Biochemist: The target is an archaeal cysteine-rich domain-containing protein, or possibly one domain of it, and the binder is an antibody Fv.

Target: MDEEPDYDGSVSVIHPLEVIEAKLQEIKAAVKKPLGKKYAAYYGCLLLRPKEIAIDEYENPSIMERLIEALGGSVVNFPLKNECCGSYNVASNKEAVVDANYRIITNARRNGADAIVTSCPLCHFNLKEMQKEVKKVHPEFAGLPVYYFSELMVEAFGIEMEG

Starting Fv: VH: EVQLQESGPGLVKPGGSLSLSCAASGFKIKYFAMSWVRQTPERGLEWVAYILAIFDTTYAPSTVKGRFTVSRDNAKNTLYLQMNSLTSEDTAVYYCAASPNLFEPNYHYWGQGTLVTVSS VL: DIQMTQSPASLSASVGDRVTITCRASENIGMLLAWYQQKPGKSPKLLVYNALSLAEGVPSRFSGSGSGTDFSLTISSLQPEDFATYYCQHYVNFTATFGSGTKLEIK

In silico complex, binder last:
Amino acid sequence: MDEEPDYDGSVSVIHPLEVIEAKLQEIKAAVKKPLGKKYAAYYGCLLLRPKEIAIDEYENPSIMERLIEALGGSVVNFPLKNECCGSYNVASNKEAVVDANYRIITNARRNGADAIVTSCPLCHFNLKEMQKEVKKVHPEFAGLPVYYFSELMVEAFGIEMEG
Amino acid sequence: EVQLQESGPGLVKPGGSLSLSCAASGFKIKYFAMSWVRQTPERGLEWVAYILAIFDTTYAPSTVKGRFTVSRDNAKNTLYLQMNSLTSEDTAVYYCAASPNLFEPNYHYWGQGTLVTVSS
Amino acid sequence: DIQMTQSPASLSASVGDRVTITCRASENIGMLLAWYQQKPGKSPKLLVYNALSLAEGVPSRFSGSGSGTDFSLTISSLQPEDFATYYCQHYVNFTATFGSGTKLEIK
Repeated sequence: MDEEPDYDGSVSVIHPLEVIEAKLQEIKAAVKKPLGKKYAAYYGCLLLRPKEIAIDEYENPSIMERLIEALGGSVVNFPLKNECCGSYNVASNKEAVVDANYRIITNARRNGADAIVTSCPLCHFNLKEMQKEVKKVHPEFAGLPVYYFSELMVEAFGIEMEG
Repeated sequence: EVQLQESGPGLVKPGGSLSLSCAASGFKIKYFAMSWVRQTPERGLEWVAYILAIFDTTYAPSTVKGRFTVSRDNAKNTLYLQMNSLTSEDTAVYYCAASPNLFEPNYHYWGQGTLVTVSS
Repeated sequence: DIQMTQSPASLSASVGDRVTITCRASENIGMLLAWYQQKPGKSPKLLVYNALSLAEGVPSRFSGSGSGTDFSLTISSLQPEDFATYYCQHYVNFTATFGSGTKLEIK
């Protein structure tokens, strides 16, 4: 630990979103295909968030919303953005997972989102894949596309991936 | 087709320096998370440098921090590793590795590796 | 730093066996874990990423499981080409720490 009395050096960049926050102006300048849709930013519950984001539960993080806006998108009010999707319980309690996904996605849709954006790979997988099961239980379920935040960046930068 | 091809000298004396390069084809390295990973039979796989997609921000483990510097030349589509103050513990096969995830180094692509020997 | 404890260090098994290899993180890493296969003289090959997702071209007999601190790689019916060394890797905090490896050998 270095001898600086307050912080022993610098704040480490811990999650990609924190590096993204520091670079938002450079990101905005790199946009070639501005997004044009409305997004619900979904952080998930404490158990599914990266450790660094989870320790700030009292601060109500907004970094994903700011990234979406820098990429040309709009952000909706999303009361359930911190709700647990239950993805770690799919094998043991599928009904609870279906119900959580129904509530989260329906809430985002009711608030005007065209898509949900996630910061957790497990949440991305679960919210995307469980919609078929939700539709079986709730035939009126309309669903929403689900993206990992970096997928929006790839789209907005106009990157073509070959494999 | 994605390909990574490492190059660089194979032998250096303790205390010396060495620069490795990795030529990429089939993708633009600016948009991939790129890393150098080394391996010995005794210690297995050990990352030694990581550079974020898009940005110039780099990371390294404490074992090599300050001695190893990763950089890239996006125009030449080439990744570099500058290694200084080498010791016998740095003898290893060095791999270039790439992830299509911009910020998560789960390495989908690997070079064939290049042997670096640090010996008197 | 987050330490990765991989077990067993070596494992003997027969073709057709079900094999499970484990990896434990010293701290919660969520789902940011990958599994690699490496045969002698070859580069590592990604099998599983984000704990559960199979990489392109990986046979369905491979599967990943777990979250948080405890993770497993399972081969449901071992084939002759599966004898190799297997590594886990976390990638939280812009790092890429590997486990010490599990050598899978023919019994």

Where is the site?

Structural biologist: It spans mostly hydrophobic helix surfaces around target V19, L122 and M153, plus nearby loops and the C-terminal tail. Numbering is sequential along each chain. Structures and outcomes alike are computed, so they are plausible estimates rather than measurements. Each step is compared with the best design so far, the reference.

Biochemist: What does heavy-chain L52Y+F103I do? The leucine rests on target V19, the phenylalanine among P16, I20, F149 and M153.

Structural biologist: The predicted effect is negative, and no reliable pose emerges. Isoleucine may underfill that hydrophobic pocket, though either replacement could be responsible.

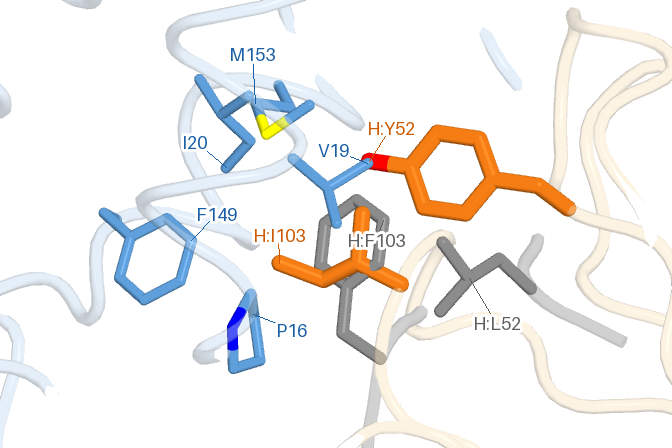
Heavy-chain L52Y+F103I with target V19, I20 and F149; old side chains are gray, new ones orange and target residues blue. Dashes in these pictures mark polar contacts in a single prediction; the text follows the consensus of the predictions, so the two can differ.

Biochemist: And heavy-chain Y59F+F103V with light-chain N50F+N93V? Besides that pocket residue, these replace a tyrosine grazing target V19, an asparagine grazing P121 and another hydrogen-bonded to E52.

Structural biologist: This scores below the reference and cannot be placed confidently. A smaller pocket residue and a forfeited hydrogen bond are both possible causes.

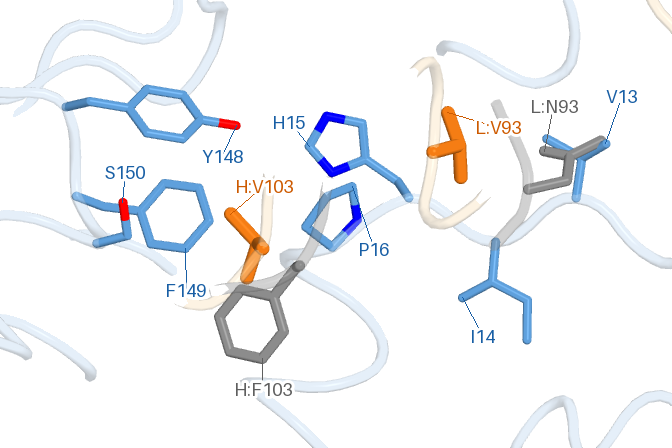
Heavy-chain F103V and light-chain N93V with target V13, P16 and F149.

Biochemist: What about heavy-chain F32Y+P100V+F103V with light-chain E27K? Heavy-chain F32 has no stable partner, the proline brushes target M161, heavy-chain F103 fills the pocket, and the glutamate forms a salt bridge with target K51.

Structural biologist: It falls below the starting design, which remains the reference. The pose is uncertain. Reversing the charge may repel target K51, but all three variants lose the pocket's aromatic ring, suggesting that it matters.

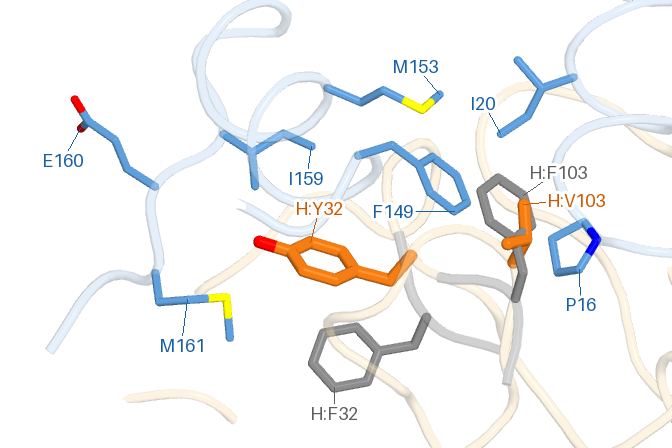
Heavy-chain F32Y+F103V with target F149, M153 and M161.

Biochemist: Next is heavy-chain T57N+P100R with light-chain M31I. The threonine and proline skim target K23 and M161 respectively, and the methionine lies against L122.

Structural biologist: The predicted effect is positive, making this the reference. The asparagine and arginine keep those faint contacts, while the isoleucine covers both target P121 and L122. Heavy-chain F103 also gains target S150. A branched side chain may fit the proline and leucine patch better, though its contribution isn't isolated.

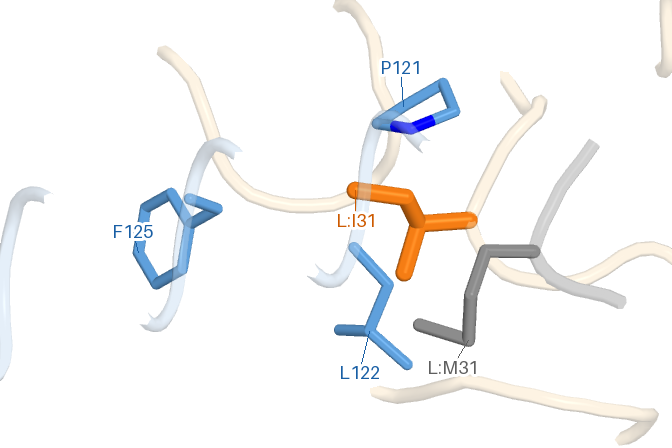
Light-chain M31I with target P121, L122 and F125.

Biochemist: How does heavy-chain Y59T+R100Y fare? The tyrosine just reaches target I14 and V19, and the arginine M161.

Structural biologist: Far below the reference. The new tyrosine lies against target M161 and E162 and hydrogen-bonds to the latter's backbone, but the threonine has no lasting contact. Losing the old ring or the positive charge may outweigh the added contacts.

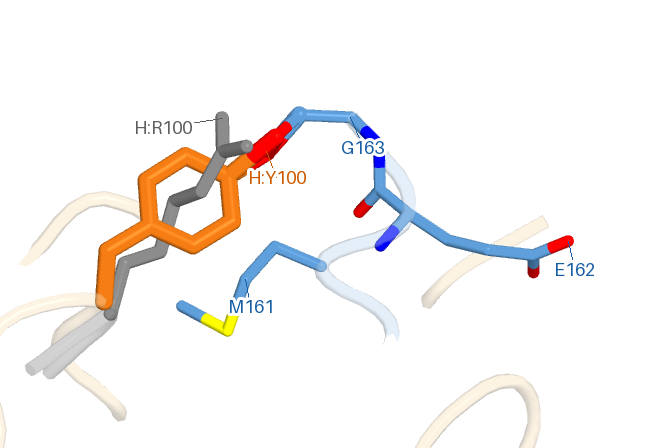
Heavy-chain R100Y with target M161, E162 and G163.

Biochemist: And light-chain L32D+L52D, where the leucines sit against target P121 and F125?

Structural biologist: The predicted effect is strongly negative, with no dependable pose. Burying carboxylates against nonpolar rings would probably strip their water without offering polar partners.

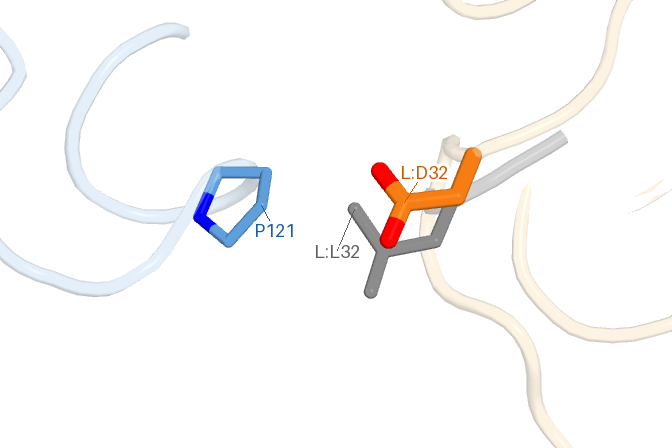
Light-chain L32D with target P121.

Biochemist: What of heavy-chain F32Y with light-chain N93G? In the reference, the phenylalanine meets target M161 and the asparagine V13.

Structural biologist: It scores above the reference, and both replacements carry forward. Tyrosine keeps target M161 and adds packing and a backbone hydrogen bond at E162, plausibly through its hydroxyl. Glycine only grazes target V13 and I14. Meanwhile light-chain V92 gains target V13, heavy-chain R100 gains target G163, and heavy-chain E104 loses its hydrogen bond to target Y148. A better hold on the tail may explain the gain, although the glycine could contribute.

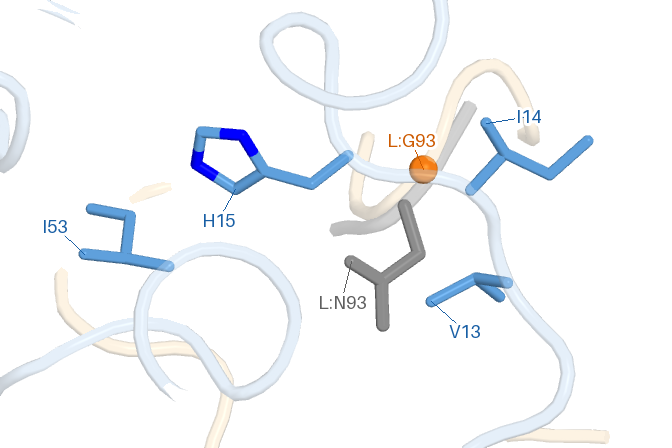
Light-chain N93G with target V13, I14 and H15.

Biochemist: Then comes heavy-chain Y31N+P105M+N106Y with light-chain S53T. The old tyrosine leans on target I159, the serine brushes F125, and the other two have no regular partner.

Structural biologist: The predicted effect is positive, so all four enter the reference. Their contacts are essentially unchanged, and light-chain V92 loses its packing against target V13. The contacts don't explain this gain.

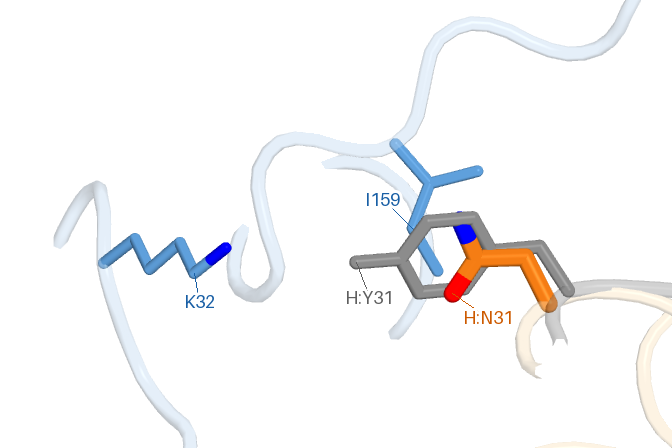
Heavy-chain Y31N with target K32 and I159.

Biochemist: What happens with heavy-chain N57R+N101W? The first asparagine skims target V19 and K23, the second M161.

Structural biologist: It lands far below the reference, without a trustworthy pose. Two bulky replacements may crowd the interface.

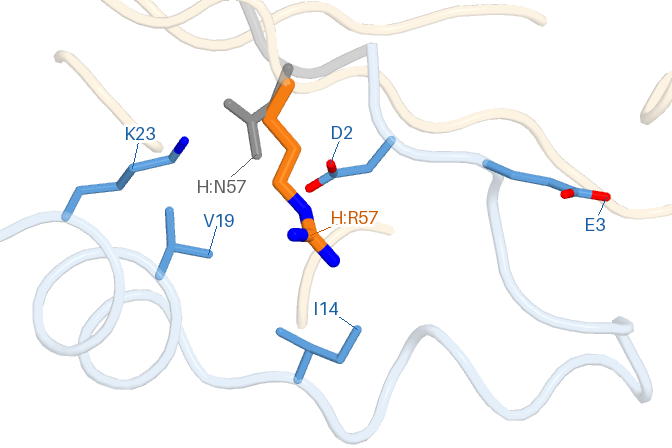
Heavy-chain N57R with target E3, V19 and K23.

Biochemist: Consider heavy-chain Y32G+I54N+Y109F with light-chain L52R. Both tyrosines hydrogen-bond to the target's tail backbone, and the first also covers M161. The isoleucine meets target F157 and the leucine F125.

Structural biologist: Here the predicted effect is strongly negative, and the placement is unresolved. Tail hydrogen bonds and hydrophobic packing probably suffer together, so no single replacement can be blamed.

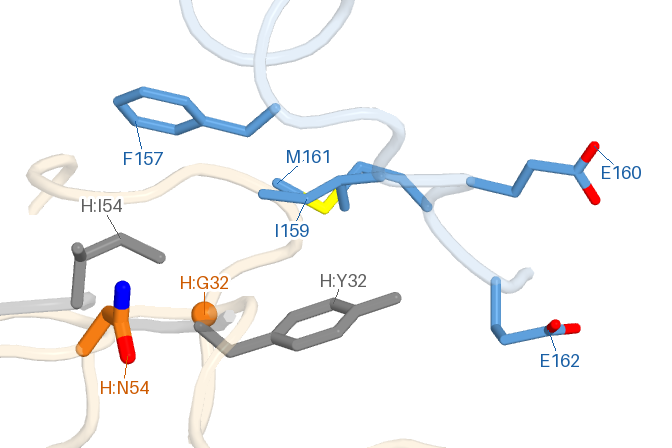
Heavy-chain Y32G+I54N, laid onto the earlier design's pose, with target F157, M161 and E162.

Biochemist: And heavy-chain N57R+R100T? The asparagine lightly touches target V19 and K23, while the existing arginine now lies along E162 and G163, hydrogen-bonding to their backbone.

Structural biologist: That scores far below the reference. The new arginine settles against target V19, but threonine merely grazes M161. It is probably too short for those hydrogen bonds, and it lacks a charge to complement the acidic tail.

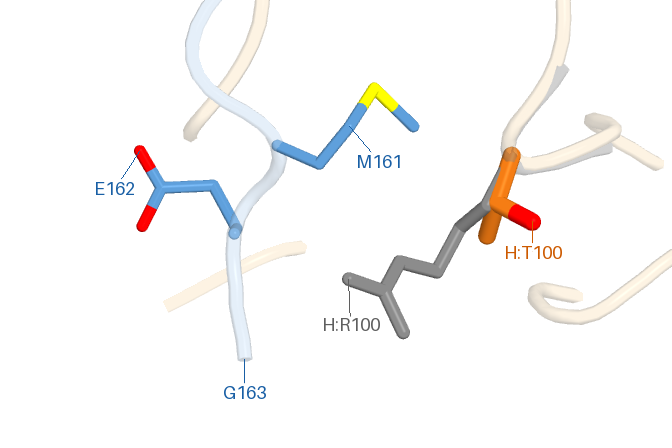
Heavy-chain R100T with target M161, E162 and G163.

Biochemist: How about heavy-chain N57G+E104T with light-chain I31Y? The asparagine has those same faint contacts, the glutamate brushes target Y148, and the isoleucine spans P121 and L122.

Structural biologist: The predicted effect is large and negative. Neither glycine nor threonine holds a contact, tyrosine keeps only target L122, and heavy-chain L52 loses target V19. Poorer packing at both patches is a plausible cause.

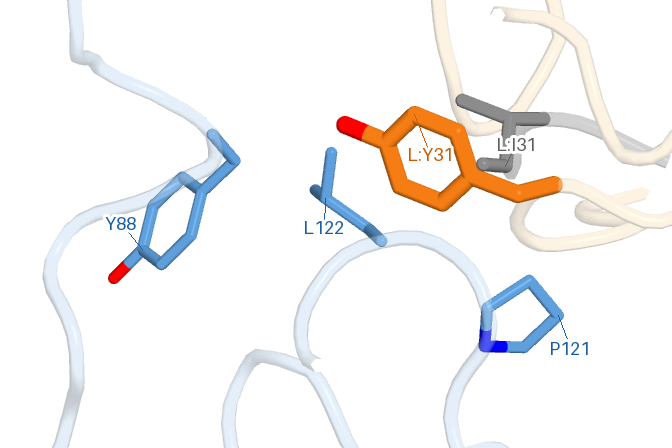
Light-chain I31Y with target Y88, P121 and L122.

Biochemist: What does heavy-chain F27Y+N57R give? The phenylalanine just reaches target E162, and the asparagine V19 and K23.

Structural biologist: A design far below the reference. Tyrosine has no stable contact, and arginine only skims target V19. The pose shifts: heavy-chain F55 gains target V19, but heavy-chain Y32, R100 and Y109 each lose hydrogen bonding to the tail, which likely accounts for the drop. Every step containing heavy-chain N57R fares poorly, though it never appears alone.

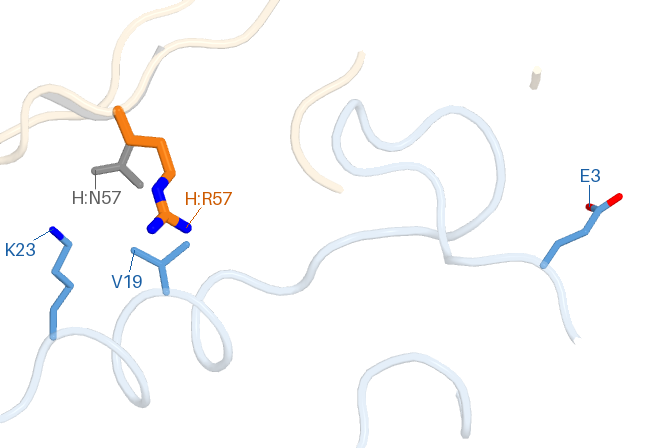
Heavy-chain N57R with target E3, V19 and K23.

Biochemist: And heavy-chain F55I+N57K with light-chain L52G+V92D? The phenylalanine rests on target K23 and I27, and the leucine on F125. The asparagine grazes target V19 and K23, and the valine V13.

Structural biologist: The predicted effect is strongly negative, leaving no convincing pose. Smaller side chains probably sacrifice packing, and lysine may repel target K23.

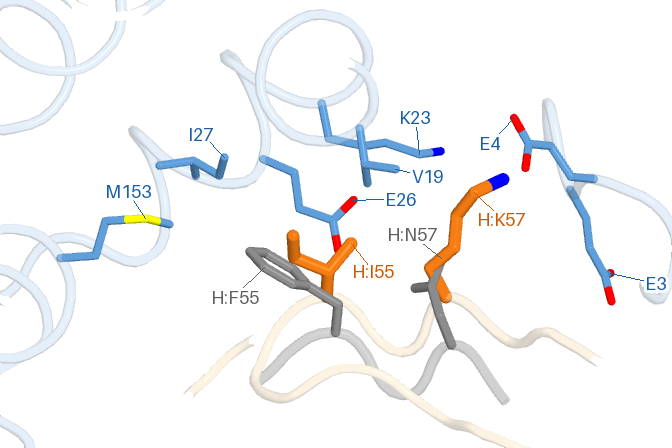
Heavy-chain F55I+N57K with target V19, K23 and I27.

Biochemist: Which design is best overall?

Structural biologist: The one from step eight, carrying heavy-chain Y31N+F32Y+T57N+P100R+P105M+N106Y and light-chain M31I+S53T+N93G. It scores far above the start, with a moderately confident predicted interface.

Its sequence: VH: EVQLQESGPGLVKPGGSLSLSCAASGFKIKNYAMSWVRQTPERGLEWVAYILAIFDNTYAPSTVKGRFTVSRDNAKNTLYLQMNSLTSEDTAVYYCAASRNLFEMYYHYWGQGTLVTVSS VL: DIQMTQSPASLSASVGDRVTITCRASENIGILLAWYQQKPGKSPKLLVYNALTLAEGVPSRFSGSGSGTDFSLTISSLQPEDFATYYCQHYVGFTATFGSGTKLEIK

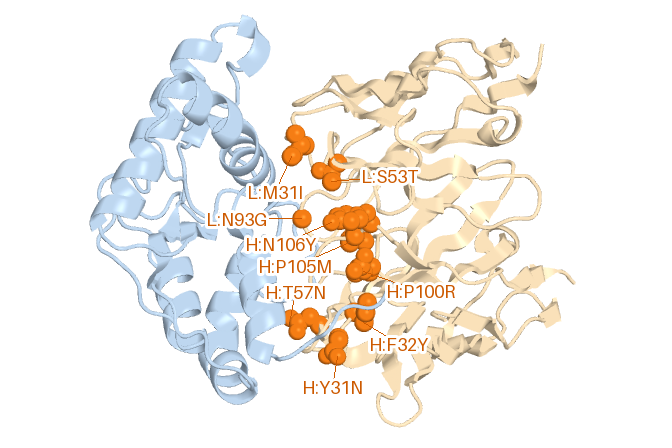
The final complex, with the target pale blue, the binder pale orange and side chains that differ from the start as orange spheres.

Biochemist: So what does this target want from a binder?

Structural biologist: The predictions favor a hydrophobic center, with aromatic heavy-chain F103 in the pocket around target I20 and F149. Around it, heavy-chain L52, I54, F55 and L102 cover target V19, F157, I27 and V154 respectively. Aliphatic light-chain I31, L32 and L52 suit the patch of target P121, L122 and F125, while the rings of heavy-chain Y59 and light-chain F94 meet target I14. At the tail, they favor long hydrogen-bond donors that reach the backbone: heavy-chain Y32, R100 and Y109.

They disfavor shrinking heavy-chain F103, putting charges on the hydrophobic patches, removing the tail's hydrogen-bond partners and placing arginine at heavy-chain 57. Every step combines replacements, so each preference remains an inference.